Designing a minibinder for a Pseudomonas putida tail assembly chaperone

The starting design is a 76-residue minibinder with three helices, set against the tail assembly chaperone of Pseudomonas putida. The loop after its first helix lies along a target strand, while its second and third helices reach across the target's helical surface. All structures and changes in binding described here are computational predictions, not laboratory observations.

Target sequence, possibly one domain of the protein: MRYFKEPETGQIFAYEDETEDSVILPQLVLLTQAEVDDLLSKKHRDEQMGREAVWVAAEMAVVADQLLMHEDGDDMAVTTPEAWKDYRKALRRWVEGAEFFPNQEHRPVRPV

Starting binder: SRRERAREKVRKARRILRRAFSGQPVQYLFAIDPGLDAYEILLVHGPPLRAAYEKVLASFPEEVREAQLAAIRRVQ

Structure prediction before any mutation:
């Protein structure tokens, strides 16, 4: 990918490397390597945070199902309601600003 | 496996979206992996995750959301 800025707006456009230069609008200015690095660093962090938010949503669905099983006395339920509620609290706190967020090695761990 | 089939669908959809967003605002390109990561999780975990997936798509510009849905439809 090559990245170009429209000077008047600051809007950034991306072209595949195979794109012929004649197709690229002449007013666009190629980003410097430092500008590309900053752009991609922000992208990477945003992707990490988004990935963690989706993972939390998936885990919240698991917690909800387990807590309903416990409430119903279903023997498919595991551990205890208190353990699942503690896990749910940890999941709610797994957001931007949390210590080590969004490092996957420090995700809350399911109760066993 | 369900995970392997999900990853193959995601790979194909990514190629479609990269072609569609070439020469567009970079925000379109940068929405590809967040949208497809959510789609992969939906494929693996099923209907309980539909609301979370739709929330991710709703955070994108309408044109990006429509392109993501169209690509997913093609790879199903």
């Amino acid at each position: 990918m090559r990245y170009f800025k429209e000077p008047e707006t600051g809007q950034i456009f991306a072209y595949e490397d195979e794109t012929e230069d004649s197709v690229i609008l002449p007013q666009l200015v190629l980003l410097t390597q430092a500008e590309v690095d900053d752009l991609l660093s922000k992208k990477h962090r945003d992707e990490q945070m988004g990935r963690e938010a989706v993972w939390v949503a998936a885990e919240m669905a698991v917690v909800a199902d387990q807590l309903l099983m416990h409430e119903d006395g279903d023997d498919m339920a595991v551990t205890t309601p208190e353990a699942w509620k503690d896990y749910r609290k940890a999941l709610r706190r797994w957001v931007e600003g949390a210590e080590f967020f969004p490092n996957q090695e420090h995700r809350p761990v399911r109760p066993v | 496996s369900r995970r392997e089939r999900a990853r193959e669908k995601v790979r194909k959809a990514r190629r479609i979206l990269r072609r569609a967003f070439s020469g567009q605002p970079v925000q379109y390109l940068f929405a590809i992996d967040p949208g497809l990561d959510a789609y992969e999780i939906l494929l693996v975990h099923g209907p309980p995750l539909r609301a979370a997936y739709e929330k991710v798509l709703a955070s994108f510009p309408e044109e990006v959301r429509e392109a993501q849905l169209a690509a997913i439809r093609r790879v199903q």

Binder G23, Q24 and V26 form backbone hydrogen bonds with target A14 and I12. Farther along, binder F30 rests against target Y3, L39, L40 and K43, and binder D37 pairs with target R51. Each round changes the current lead, the best design so far. Residues belong to the binder unless marked as the target's.

1. Problem: F30 in helix 2 lies against target Y3, L39, L40 and K43, while V56 in helix 3 grazes target V54. What does F30Q+V56Y do? Solution: Predicted affinity falls sharply, and the starting design stays. The variant has no reliable placement on the target. Glutamine probably suits that largely hydrophobic patch poorly, though the bulky tyrosine could also be responsible.

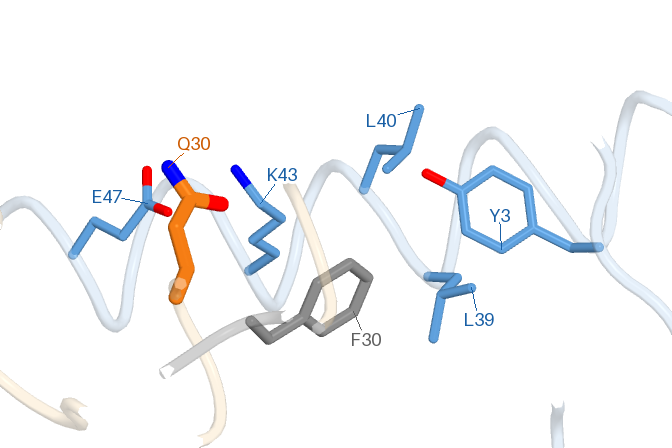
F30Q on the earlier pose beside target Y3, L39, L40 and K43, with the old side chain gray, the new one orange and target residues blue. Dashes in these pictures mark polar contacts in a single prediction; some don't hold up in repeat predictions, and the text doesn't count them.

2. Problem: In helix 2, P34 touches target E47, and D37 forms a salt bridge with target R51. How does P34F+D37E compare? Solution: Predicted affinity rises, making this the current lead. F34 covers target G50 and V54, while E37 keeps the bridge and packs against target R51, despite lying near the like charge of target E47. D33 gains a salt bridge with target K43 and R18 reaches target M1, although F30 loses target Y3 and L40. The ring may fill the space over the target's glycine, but neither change is tested alone.

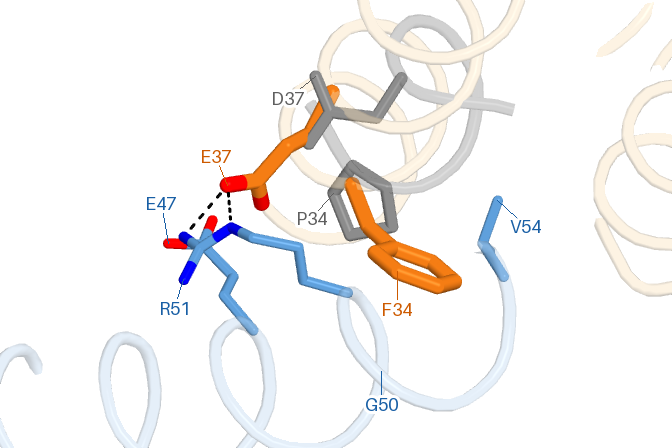
P34F+D37E with target E47, G50, R51 and V54.

3. Problem: F21 in helix 1 only brushes target A14. What follows from F21H? Solution: The variant scores far below the current lead and is dropped. Its position on the target becomes uncertain. So faint a contact cannot explain this; perhaps the hydrophobic ring supports the binder's fold or the adjoining loop in a way histidine cannot.

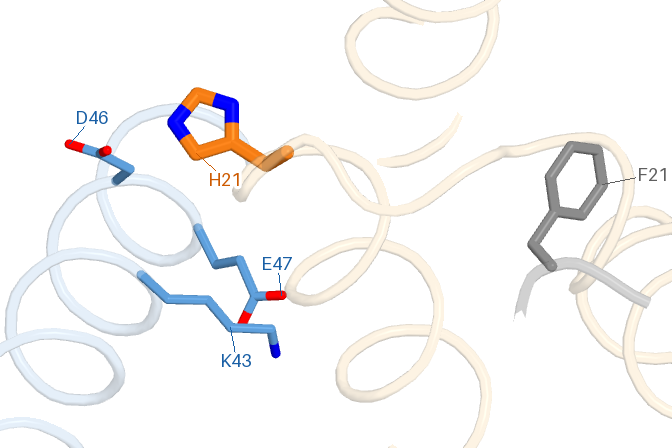
F21H on the earlier pose, with target K43, D46 and E47.

4. Problem: Loop residue G23 bonds to the backbone of target A14, and F30 touches target L39 and K43. How does G23L+F30M fare? Solution: A steep fall in predicted affinity rules it out. No dependable binding arrangement emerges. The loop may need glycine's backbone freedom, or flexible methionine may replace the flat ring poorly.

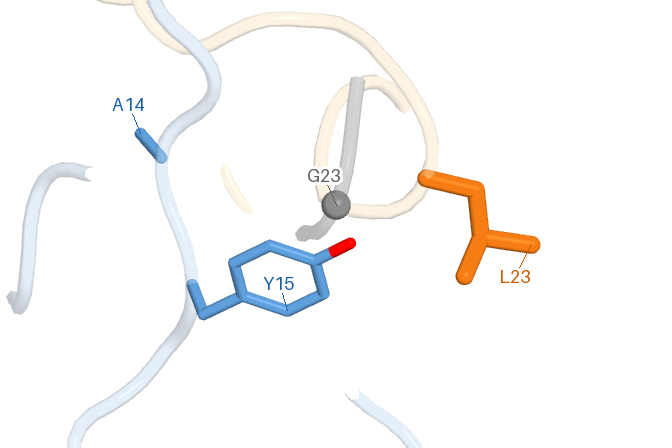
G23L on the earlier pose, beside target A14 and Y15.

5. Problem: A51 in helix 3 has no lasting contact with the target. What happens with A51R? Solution: Predicted affinity holds about level, and the current lead stays. Arginine finds no steady partner either, which probably explains why its added length and charge matter so little.

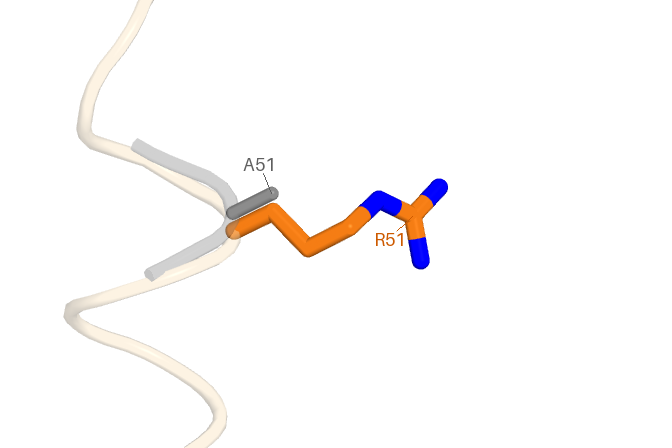
A51R, with no target residue near enough to show.

6. Problem: In helix 2, Q27 hydrogen-bonds to target Q11, and L29 lies against target M1 and A14. What is the effect of Q27E+L29K? Solution: The pair scores about even with the current lead and is not kept. Both positions retain their partners, with some reshuffling elsewhere. Glutamate can still accept a hydrogen bond, and lysine's hydrocarbon stem plausibly stands in for leucine.

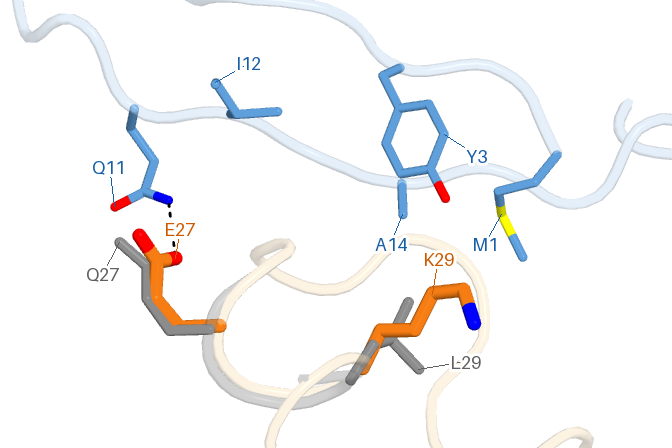
Q27E+L29K among target M1, Y3, Q11, I12 and A14.

7. Problem: R18 in helix 1 rests on target M1, and F30 on target L39 and K43. Where does R18Y+F30D leave the design? Solution: It scores far below the current lead and is set aside. The model cannot place it with confidence. A short, charged aspartate beside the target's leucine is a likely cause, though R18Y may contribute.

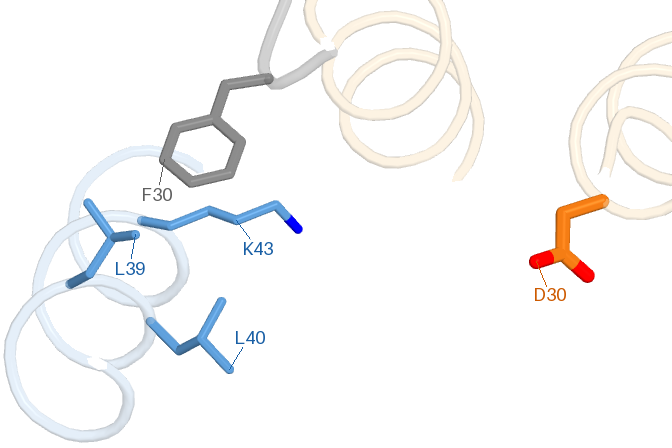
F30D on the earlier pose, facing target L39, L40 and K43.

8. Problem: P61, in the loop after helix 3, makes no steady target contact. What comes of P61E? Solution: Predicted affinity hardly moves, so proline stays. Glutamate also remains out of contact. F30 regains target L40 while I41 loses target V54, shifts with no evident net effect.

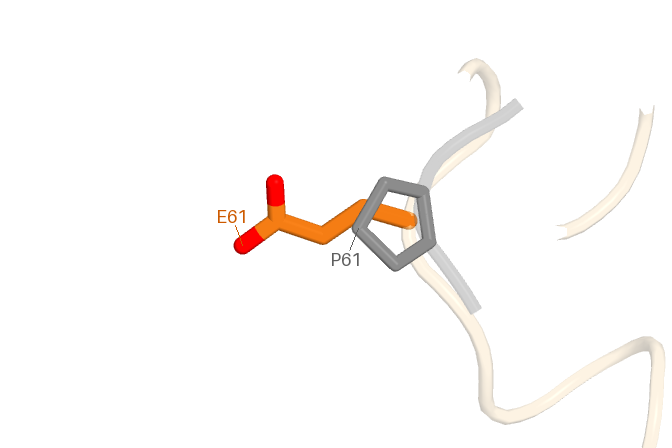
P61E, with no target residue within drawing range.

9. Problem: G23 makes its backbone bond to target A14, and F34 covers target G50 and V54. What does G23Q+F34Y bring? Solution: Predicted affinity falls a long way, and both changes are discarded. Q23 only skims target F13, Y15 and V23, and Y34 keeps target G50 but loses target V54. Positions 23 and 24 lose their bonds to target A14, as does S22 its bond to the backbone of target E16. This suggests a distorted loop, although the tyrosine may add to the loss.

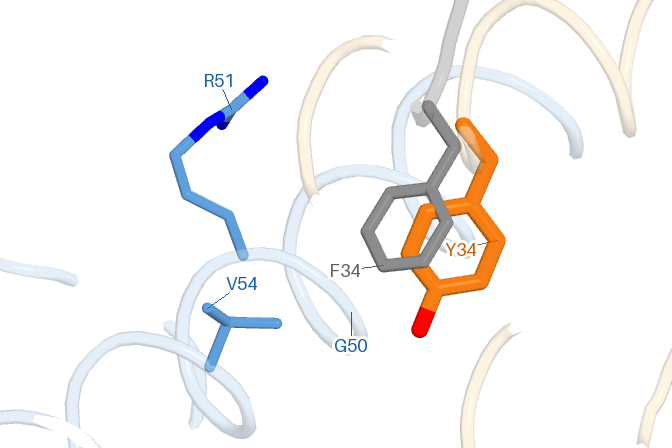
F34Y near target G50, R51 and V54.

10. Problem: R18 touches target M1, G23 bonds to target A14, and L49 in helix 3 meets target A58. How does R18K+G23W+L49S perform? Solution: The current lead remains, as this variant scores far below it. K18 forms a salt bridge with target E16, W23 lies on target Y15 and T19, and S49 loses contact. The hydrogen bonds from positions 22, 23, 24 and 27 disappear. New side-chain contacts apparently cannot make up for losing the strand pairing.

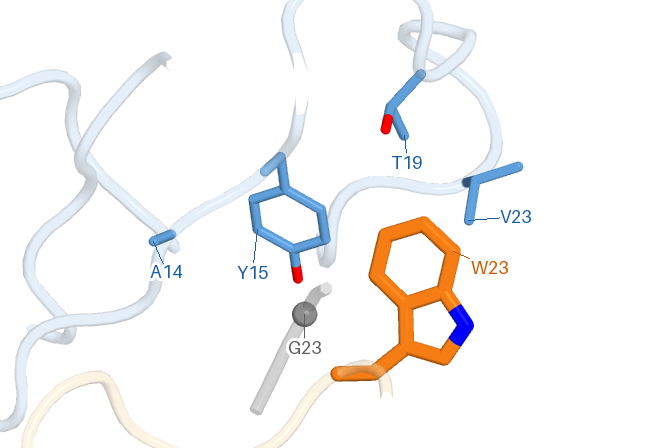
G23W with target A14, Y15, T19 and V23.

11. Problem: E37 packs and forms a salt bridge with target R51, close to negatively charged target E47. What does E37H do? Solution: Predicted affinity is essentially unchanged, and glutamate is retained. H37 makes no steady target contact. Losing the attraction may be offset by relieving the repulsion, or the bridge may simply contribute little.

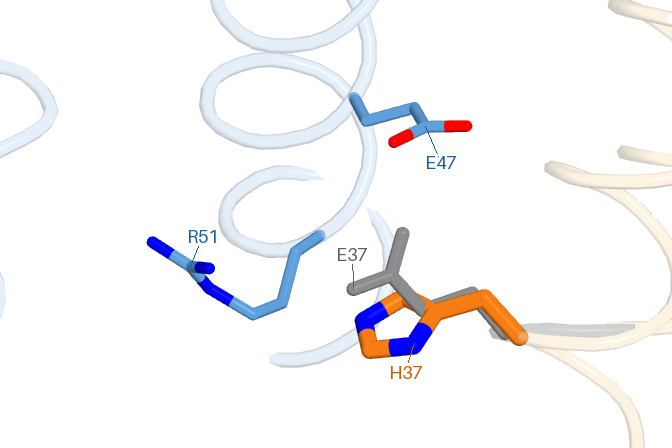
E37H beside target E47 and R51.

12. Problem: F21 and V56 lightly touch target A14 and V54 respectively, while P25 in the loop sits against target F13. What results from F21Y+P25I+V56T? Solution: Predicted affinity falls heavily, and none of these changes is kept. The complex has no well-defined arrangement. Losing proline's rigidity could unsettle the loop, but round 3 also makes the replacement of F21 a suspect.

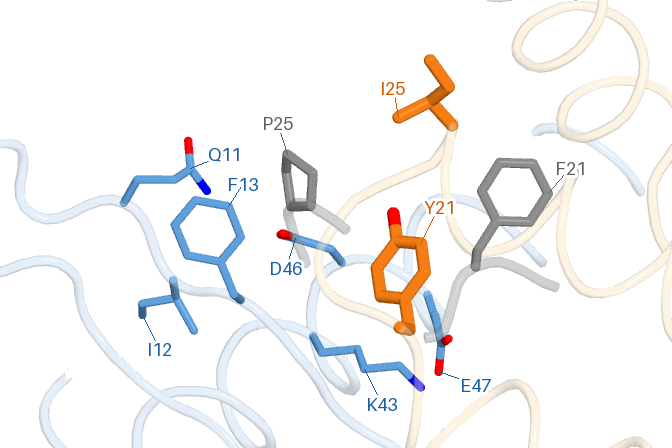
P25I+F21Y on the earlier pose, with target Q11, I12, F13, K43, D46 and E47.

13. Problem: V26, at the start of helix 2, packs against target Y3 and I12 and bonds to the latter's backbone. How does V26P compare? Solution: It scores below the current lead, so valine stays. P26 keeps the packing and adds target L39, but the backbone bond goes, along with P25's contact to target F13 and Q27's bond to target Q11. Proline has no backbone NH to donate, which probably accounts for the loss.

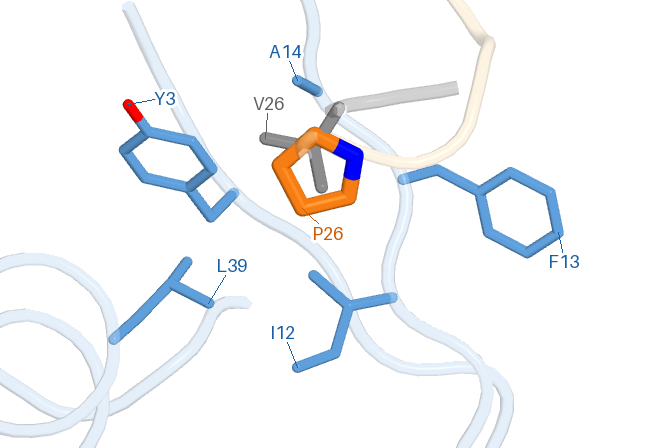
V26P among target Y3, I12, F13, A14 and L39.

14. Problem: Q24 in the loop bonds to the backbone of target A14, and I41 in helix 2 packs against target V54. What happens with Q24M+I41L? Solution: Predicted affinity stays much the same, and the current lead stands. M24 keeps the bond, which needs only backbone atoms, while L41 merely grazes target V54. Neither original side chain seems essential.

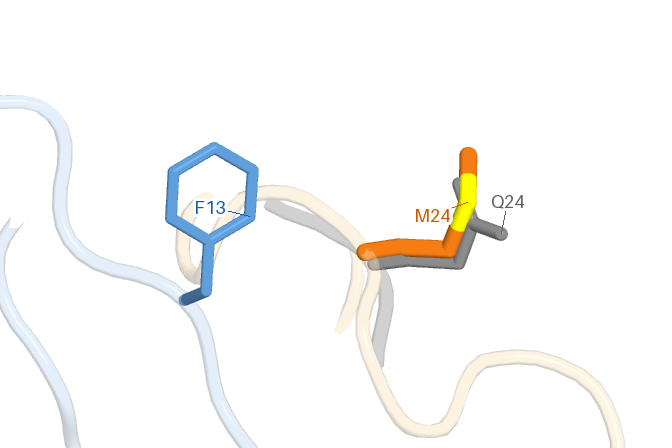
Q24M next to target F13.

15. Problem: I41 still rests against target V54. What is the effect of I41T? Solution: Predicted affinity rises, and the variant becomes the current lead. T41 hardly touches target V54, but F30 regains target L40 and F34 adds target E47. A smaller side chain may let helix 2 settle better. However, those same contacts appear without a gain in rounds 6 and 13, so they are not a full explanation.

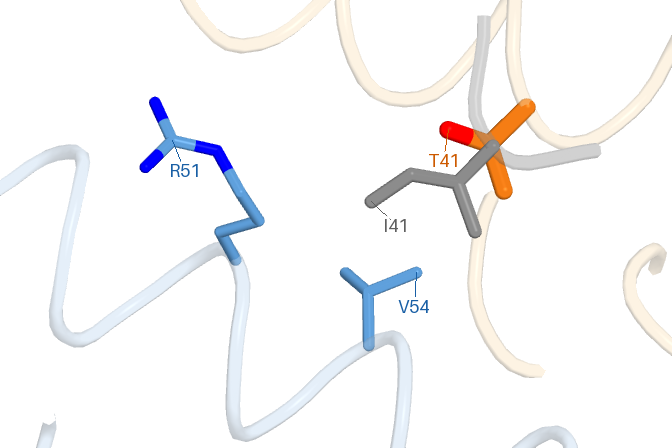
I41T near target R51 and V54.

16. Problem: In helix 3, P48 brushes target A61, and K55 has no steady partner. How does P48R+K55Y fare? Solution: The pair scores below the current lead and is left behind. Neither new side chain holds a target contact, so the interface offers no clear reason for the drop.

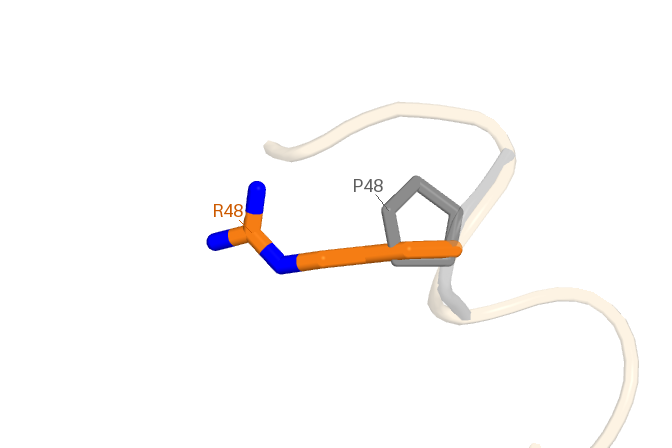
P48R, with the old binder laid onto the new pose and no target residue close enough to show.

17. Problem: R15 in helix 1 and A51 have no steady target contacts, and P48 skims target A61. What does R15K+P48R+A51R produce? Solution: Predicted affinity is about level, leaving the current lead in place. R48 now forms a salt bridge with target D65, while K15 and R51 remain unengaged. A bridge at the edge of the interface may be too exposed to water to add much.

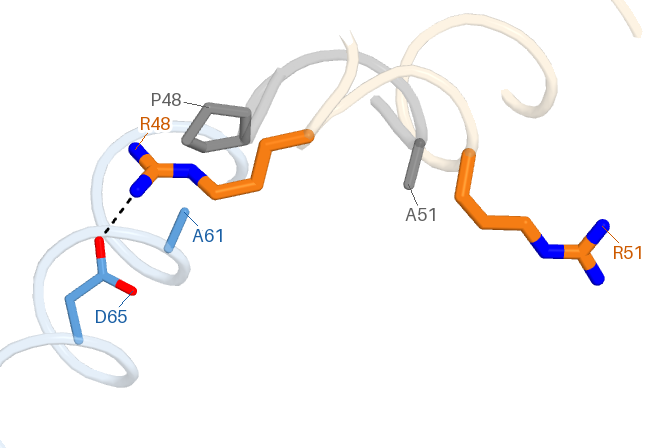
P48R+A51R with target A61 and D65.

18. Problem: L49 touches target A58, while K55 and the loop residue F60 lack steady target contacts. What comes of L49A+K55Y+F60L? Solution: This variant scores above the current lead and replaces it. Y55 lies across target A53, V54 and A57, whose small hydrophobic side chains can accommodate a ring; A49 and L60 make no steady contact. Since Y55 found no partner in round 16, the smaller residues may help it reach this patch, but no single change can be credited.

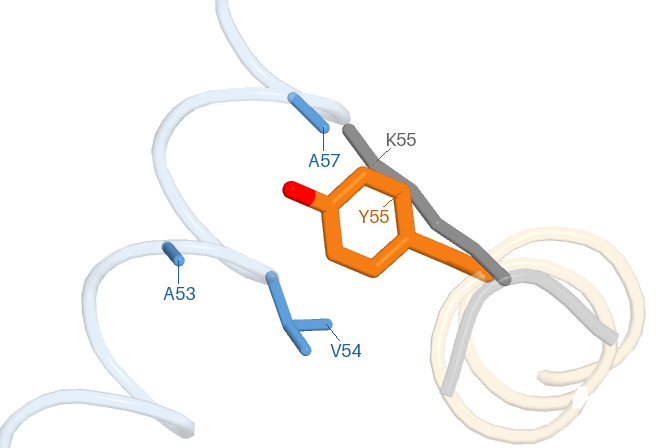
K55Y beside target A53, V54 and A57, with the old binder laid onto the new pose.

The best design overall carries P34F+D37E+I41T+L49A+K55Y+F60L. Its predicted affinity is far above that of the starting design, and its interface is modelled with confidence.

Final binder: SRRERAREKVRKARRILRRAFSGQPVQYLFAIDFGLEAYETLLVHGPPARAAYEYVLASLPEEVREAQLAAIRRVQ

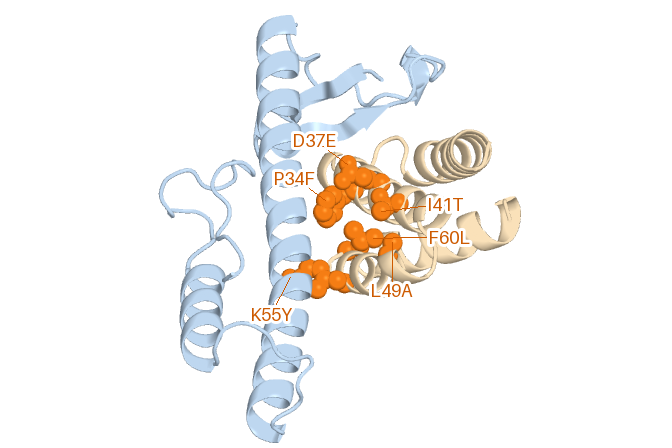
The whole final complex, with the target pale blue, the binder pale orange and side chains that differ from the start as orange spheres.

For this target, the predictions favor preserving the backbone bonds from binder positions 23, 24 and 26 to target A14 and I12. That points to glycine at 23, a hydrophobic residue with a free backbone NH at 26, and probably proline at 25. They also favor phenylalanine at 21, despite its slight contact, and at 30, against target L39, L40 and K43. Every replacement of G23 or F30 fares much worse, though always alongside other changes.

Along the target's helical surface, the favored design places phenylalanine at 34 over target E47 and G50, the small threonine at 41, and tyrosine at 55 over target A53, V54 and A57, accompanied by smaller residues at 49 and 60. D33 pairs with target K43, but the salt bridges from 37 and 48 bring no clear predicted benefit, and the side chains at 24, 27, 29, 51 and 61 tolerate the replacements tried. The main things to avoid are bulk at 23, proline at 26, and the loss of either phenylalanine at 21 or 30.